The target is CXADR-like membrane protein isoform X4 from Lates.

Target sequence: MRHFGRLIWIVIYGISTVSCQVKVEGFISDSVLLPCIYREGPLPDQFNVHWRDKDDKIVLDINNRVQDLTTQDQVFKGRVRSFPDEYKAGNFTVVLEQARQSDSGIYECHVPKVDFQRRVQLTVAGL

Starting nanobody, numbered sequentially along the chain: EVQLVESGGGLVQAGGSLRLSCVASGINFRLLYMAWYRQPPGNERDWVATILVEDIQYADSVKGRFTVSRDNAKNTLYLQMNSLEPEDTATYYCWDILKNIWGQGTLVTVSS

Predicted complex (target, then binder):
């Protein structure tokens, strides 16, 4: 029996602990959510999070629990939101606003201190 | 247009329970990317819970006492609040994360 209409859950059950990949779809000019939630264990008092796009460009760095926009690639400036109040709870999700078709690709959220990675495949379709 | 309307707030004694509702209107909502926040009187808005599809995260101060659920048929997000304490007194807001839309809030007052 398939999961209750959630295709990413079907993929996650079999392989989520090692190489989970979440699929996200959006349309040009919409906001899209790139999920990254760490629940595997406690977070240390100090940690970094690195969000990268398909070309290894910086979507967002979180340095020691603080969002760092100075390193963000120009293509993402002004279009990325995150949830700083939730970093301590392991929520490193970003919202990419005003999506473009060229934003399509694989994004990676990496938390080196706890050896955690989340991959998100984003597809942005035209009208 | 999208509107979020919270309800279910009120006066309750410490140790009591309340169930808050957040009804989405004006669109076909699946309530996939939502949050609950609260603003105690005279204070800044505090995070309560975040819902990302089936992944729900709670602030430490409410874990074990508050539970989020949803009813997609009614386009309603719920916050079940148990074992309420005076420190839970606040205006409670739901937030649509992708659209960046907040409801108007519902006041919860917990008396000693």
């Amino acid at each position: 029996m398939r999961h209750f209409g959630r295709l990413i859950w079907i993929v996650i059950y079999g392989i989520s602990t090692v190489s989970c990949q979440v699929k996200v779809e959006g349309f040009i000019s919409d906001s899209v959510l790139l999920p990254c939630i760490y629940r595997e264990g406690p977070l240390p008092d100090q940690f970094n999070v690195h969000w990268r796009d398909k070309d290894d460009k910086i979507v967002l760095d979180i340095n020691n629990r603080v969002q760092d926009l100075t390193t963000q690639d120009q293509v993402f400036k002004g279009r990325v939101r995150s949830f700083p109040d939730e970093y301590k709870a392991g929520n490193f999700t970003v919202v990419l606003e005003q999506a473009r078709q060229s934003d399509s690709g694989i994004y990676e959220c990496h938390v080196p201190k706890v050896d955690f990675q989340r991959r998100v495949q984003l597809t942005v379709a035209g009208l | 247009e999208v509107q979020l309307v919270e309800s279910g707030g009120g006066l309750v004694q410490a140790g009591g329970s309340l169930r808050l509702s957040c009804v989405a209107s004006g669109i076909n909502f699946r309530l996939l990317y939502m949050a609950w926040y609260r603003q105690p009187p005279g204070n800044e808005r505090d995070w309560v819970a975040t819902i990302l599809v089936e992944d729900i995260q709670y602030a430490d101060s409410v874990k074990g006492r508050f539970t989020v659920s949803r009813d997609n048929a009614k386009n309603t997000l719920y916050l079940q609040m148990n074992s309420l304490e005076p420190e839970d007194t606040a205006t409670y807001y739901c937030w649509d994360i992708l659209k960046n839309i907040w409801g108007q809030g519902t006041l919860v007052t917990v008396s000693s």

All structures and binding outcomes described here came from computational prediction rather than measurement.

The first design, L98M/N100Y in the nanobody's CDR3, was predicted to weaken binding. Neither it nor the starting nanobody had a reliable placement on the target, so contacts could not explain the difference. The starting sequence remained the parent sequence.

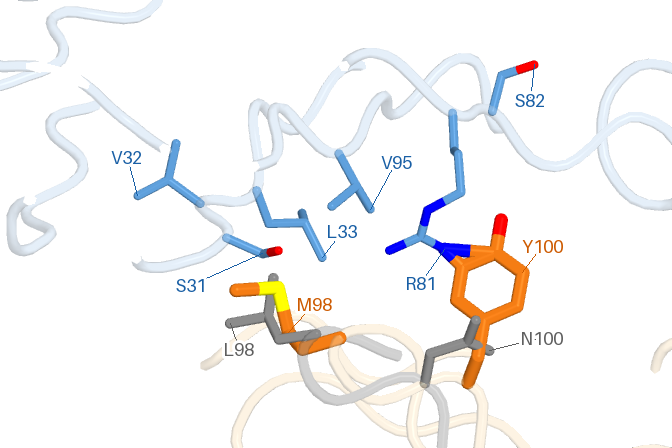
L98M/N100Y near target S31, V32, L33 and R81, with old side chains in gray, new ones in orange and target residues in blue. Throughout, dashed lines are the polar contacts of just the one model drawn; a bond that most other predictions lack is treated as absent in the text.

With I97L, also in CDR3, predicted affinity rose sharply. The nanobody now took up a defined pose, in which L97 rested against target F83 and made a backbone hydrogen bond to target R81. Leucine and isoleucine differ only in where they branch, so the gain probably came from shape. This became the parent sequence.

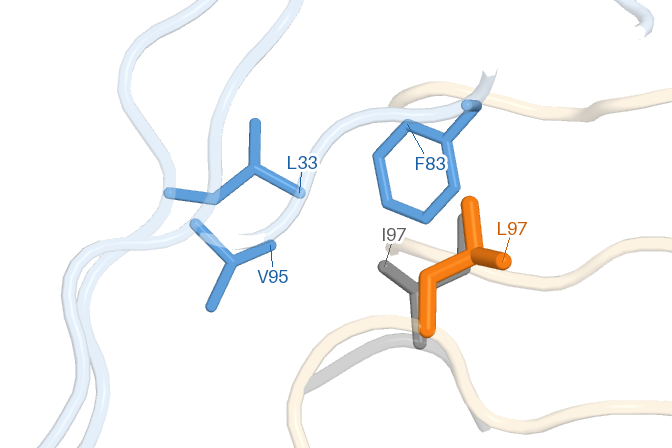
I97L with target L33, F83 and V95.

N100K was expected to reduce affinity greatly. The parent's N100 lay against target R81, and with lysine there, the model could no longer place the nanobody reliably. Repulsion between two positive side chains was a likely cause, and asparagine stayed.

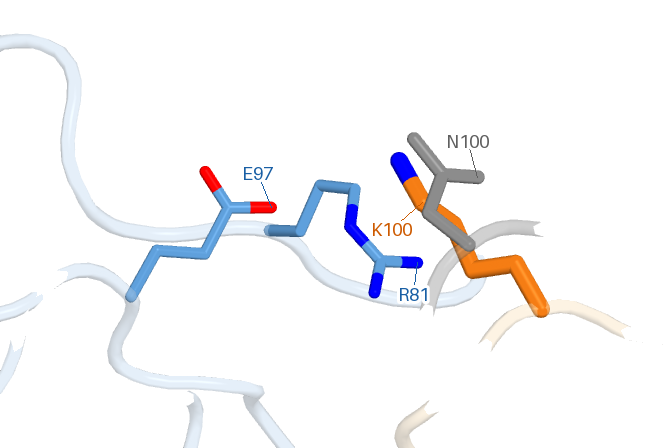
N100K with target R81 and E97.

Q57R/L98S, spanning CDR2 and CDR3, made the modelled interaction much weaker. Q57 had only grazed target I37, R39 and A89, whereas L98 had packed against target S31, V32 and L33 and hydrogen-bonded through its backbone to R81. The defined pose disappeared. Arginine may have been repelled by R39, or serine may have been too small and polar to replace leucine. Neither was kept.

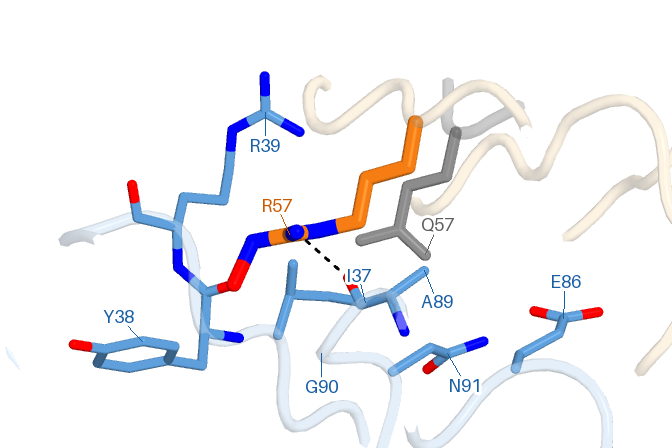
Q57R near target I37, R39, A89 and N91.

Q57F was predicted to strengthen binding. Where glutamine had made glancing contact, phenylalanine packed against target I37 and R39. A nonpolar side chain plausibly suited a surface that included isoleucine and the hydrocarbon stem of arginine. F57 joined the parent sequence.

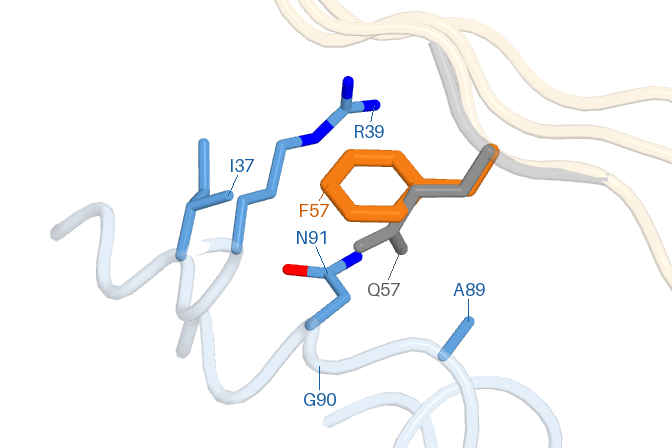
Q57F with target I37, R39, A89 and N91, the old binder overlaid on the new pose.

Predicted affinity rose with I56T/L97V. Both positions kept their contacts: T56 in CDR2 made the same backbone hydrogen bond to target R39, and V97 still engaged target R81 and F83. Elsewhere, the nanobody's Y33 gained packing against target F83 and T93 and a hydrogen bond to N91, while its W47 lost contact with target A89. The smaller side chains may have let the nanobody settle differently. Both were carried forward, with neither credited alone.

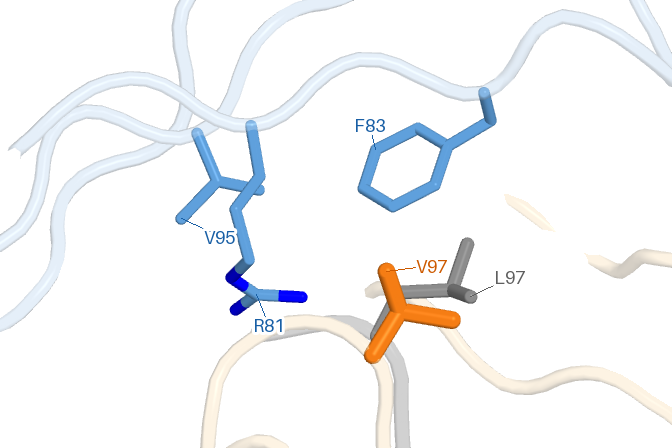
L97V with target R81, F83 and V95.

L32P/V53Y was expected to enhance affinity. In CDR1, L32 had made no consistent contact, but proline packed against target L33. In CDR2, V53 had just brushed that same leucine, while tyrosine covered both it and target P35. The nanobody's D55 also gained packing against target R39, although its L52 left L33. The two rings probably covered this hydrophobic patch more fully, and both entered the parent sequence.

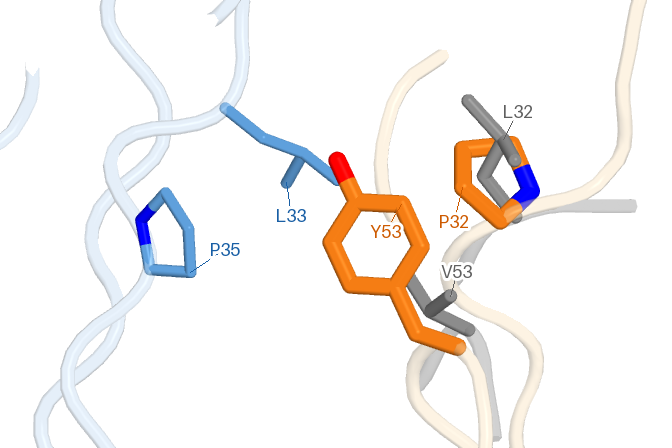
L32P/V53Y with target L33 and P35.

For L52S/L98F, predicted affinity fell steeply. L52 in CDR2 had rested on target I37 and T93, and L98 on target S31, V32, L33 and V95. The variant had no dependable pose. Serine may have removed needed nonpolar surface, or phenylalanine may have fitted poorly where leucine had sat. Both leucines were retained.

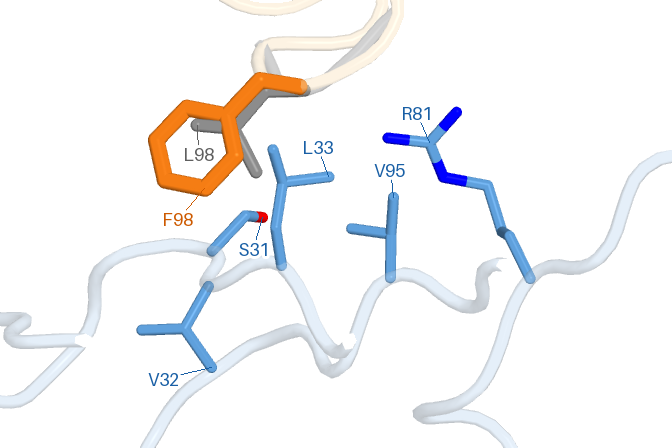
L98F with target S31, V32, L33, R81 and V95, the variant overlaid on the parent's pose.

Y33R/F57W was predicted to weaken binding severely. In the parent, Y33 of CDR1 packed against target L33, F83 and T93 and hydrogen-bonded to N91, while F57 touched target I37, R39, A89 and N91. No reliable pose survived the change. A charge among hydrophobic neighbors or an oversized tryptophan could each have been responsible, and the pair was dropped.

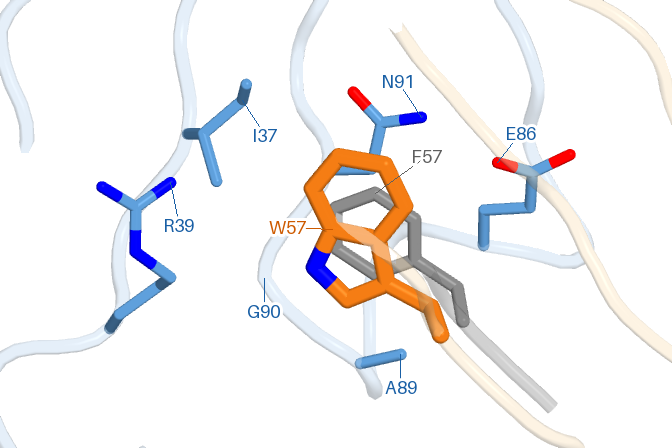
F57W near target I37, R39, A89 and N91.

N100D left predicted affinity about the same. Aspartate lay against target R81 as asparagine had, and no salt bridge appeared despite the opposite charges. The position seemed to tolerate a short neutral or acidic side chain far better than lysine. The parent kept N100.

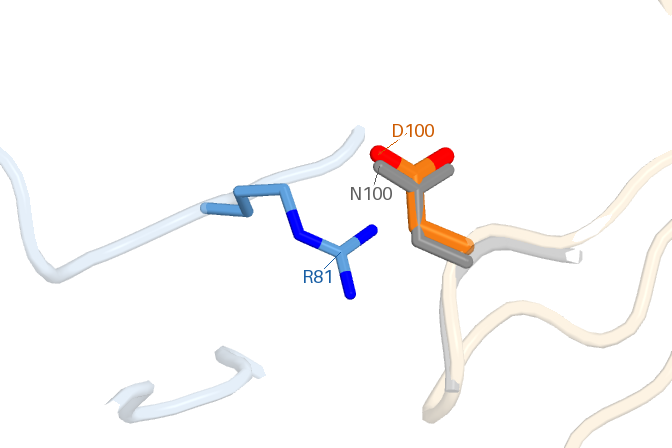
N100D with target R81.

The modelled interaction was also essentially unchanged by F57L. Leucine retained the contacts with target A89 and N91 but gave up those with I37 and R39. This suggested that phenylalanine's advantage over glutamine owed more to nonpolar character than to those particular contacts. F57 stayed.

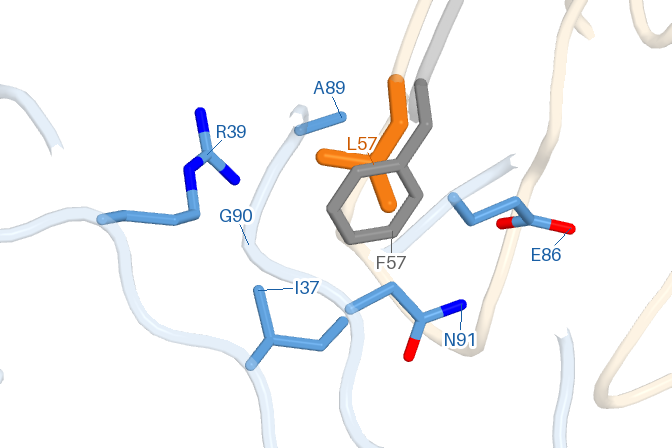
F57L with target I37, R39, A89 and N91.

T56K was expected to make little difference to affinity. Lysine kept threonine's hydrogen bond to target R39, which used the nanobody's backbone and so probably depended little on the side chain. The substitution was not adopted.

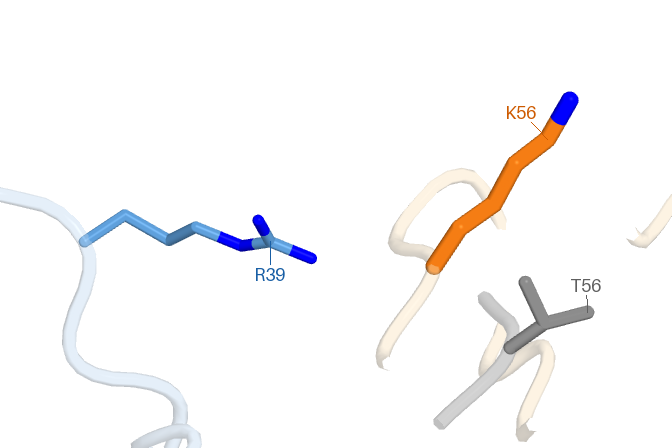
T56K with target R39.

With T56I/L98Y, the modelled interaction became far weaker. I56 preserved the backbone bond to target R39. Y98 kept most of leucine's contacts and added a hydrogen bond to the backbone of target S31, but it lost target V95, and the nanobody's Y53 came away from target P35. Since isoleucine had occupied position 56 in earlier parents, the bulky tyrosine was the likelier cause, though it was not tested alone. The parent sequence stood.

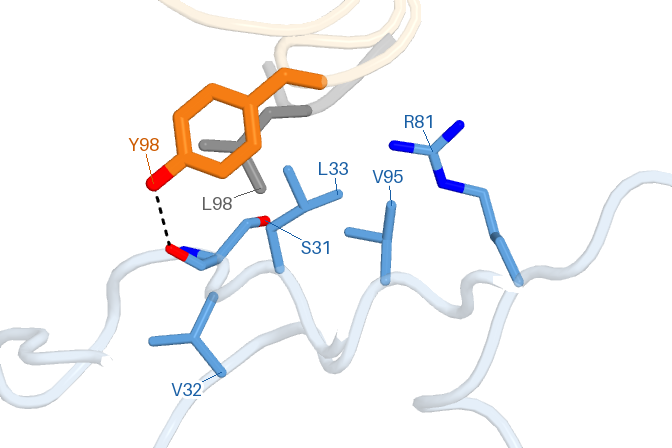
L98Y with target S31, V32, L33, R81 and V95.

L52F/D55S, both in CDR2, was expected to reduce affinity substantially. F52 added target L33 and P35 to leucine's contacts with I37 and T93, but the nanobody's Y53 lost those same two partners. Serine scarcely reached target R39, whereas D55 had formed a salt bridge with it and packed against it and I37. The nanobody's Y33 gained a hydrogen bond to target E86, which apparently did not compensate. The lost charge pair, the displacement of Y53 or both could have mattered, and neither substitution was kept.

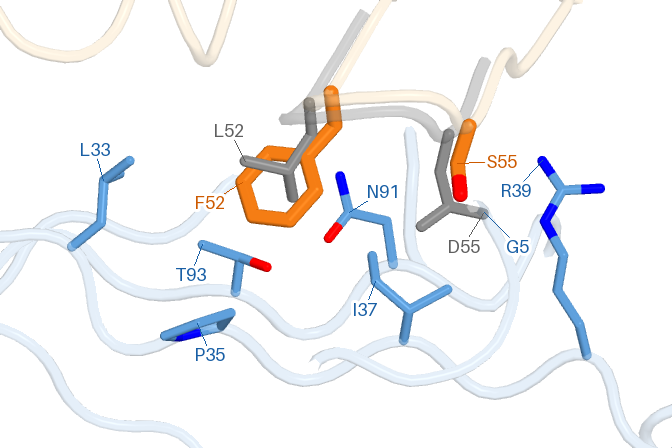
L52F/D55S with target L33, P35, I37, R39 and T93.

Predicted affinity fell with F57L/V97I. L57 again touched only target A89 and N91, and I97 kept valine's contacts with target R81 and F83. Around them, the nanobody lost the packing of P32 on target L33, the packing of D55 on R39 and the backbone bond from L98 to R81, while its L52 regained L33. Because F57L alone had been neutral, the result pointed to isoleucine at 97, perhaps in combination with L57. Its shape may have shifted the surrounding interface. The parent was unchanged.

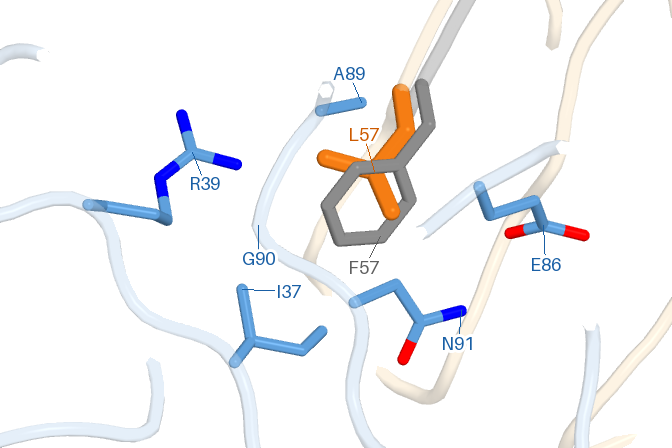
F57L with target I37, R39, A89 and N91.

F57I was predicted to leave binding about as strong as before. Isoleucine packed only against target N91, and the nanobody's D55 lost its packing on target R39. The contacts did not explain why these losses cost so little, but the result again suggested tolerance for different nonpolar side chains at 57. Phenylalanine was retained.

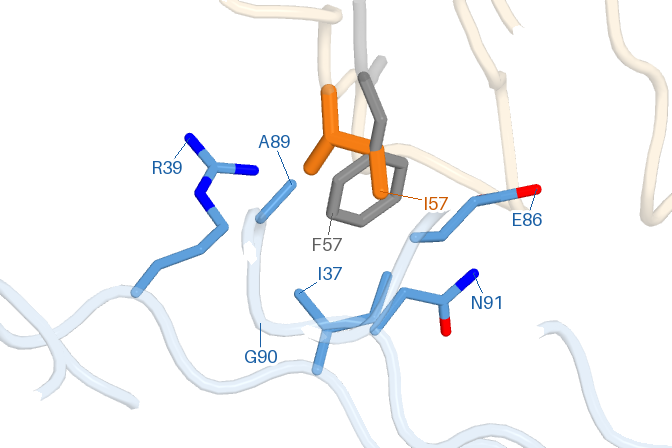
F57I with target I37, R39, A89 and N91.

The best design overall therefore carried L32P/V53Y/I56T/Q57F/I97V. It had a confidently modelled interface and was predicted to bind far more strongly than the starting nanobody.

Final sequence: EVQLVESGGGLVQAGGSLRLSCVASGINFRLPYMAWYRQPPGNERDWVATILYEDTFYADSVKGRFTVSRDNAKNTLYLQMNSLEPEDTATYYCWDVLKNIWGQGTLVTVSS

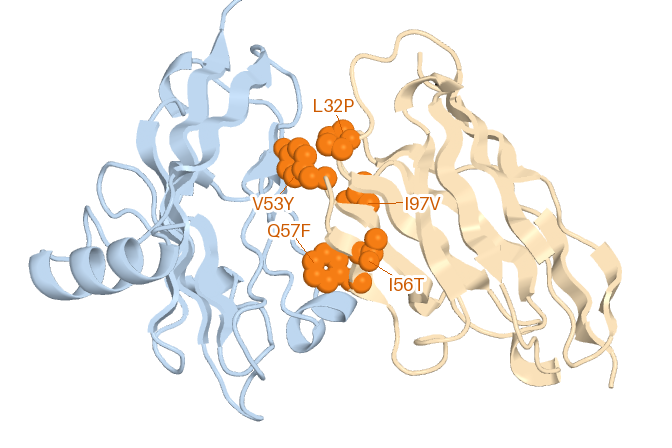
The final complex, with the target in pale blue, the nanobody in pale orange and side chains that differ from the start as orange spheres.

For this target, the predictions favored close-fitting, largely nonpolar coverage of its L33, P35, I37, F83 and V95. In the nanobody's CDR3, that meant valine or leucine rather than isoleucine at 97, and leucine at 98, with both backbones bonded to target R81. In CDR1 and CDR2, it meant P32 and Y53 over target L33, Y33 against F83 and bonded to N91, and L52 on I37. Position 57 accepted phenylalanine, leucine or isoleucine, and position 56 accepted threonine or lysine, since its contact ran through the backbone.

The favored design also paired its D55 with target R39 and its framework D60 with target K88. Its T50 hydrogen-bonded to target E86, W47 packed on D85 and E86, and W95 on F83, although none of the nanobody positions 47, 50, 60 and 95 was varied.

The clearest thing to avoid was lysine at 100, beside target R81, where asparagine or aspartate fared much better. The predictions also disfavored designs that replaced the leucine at 52 or 98, removed Y33 or D55, or put arginine or tryptophan at 57. Those changes were only tested in pairs, so their individual costs remained uncertain.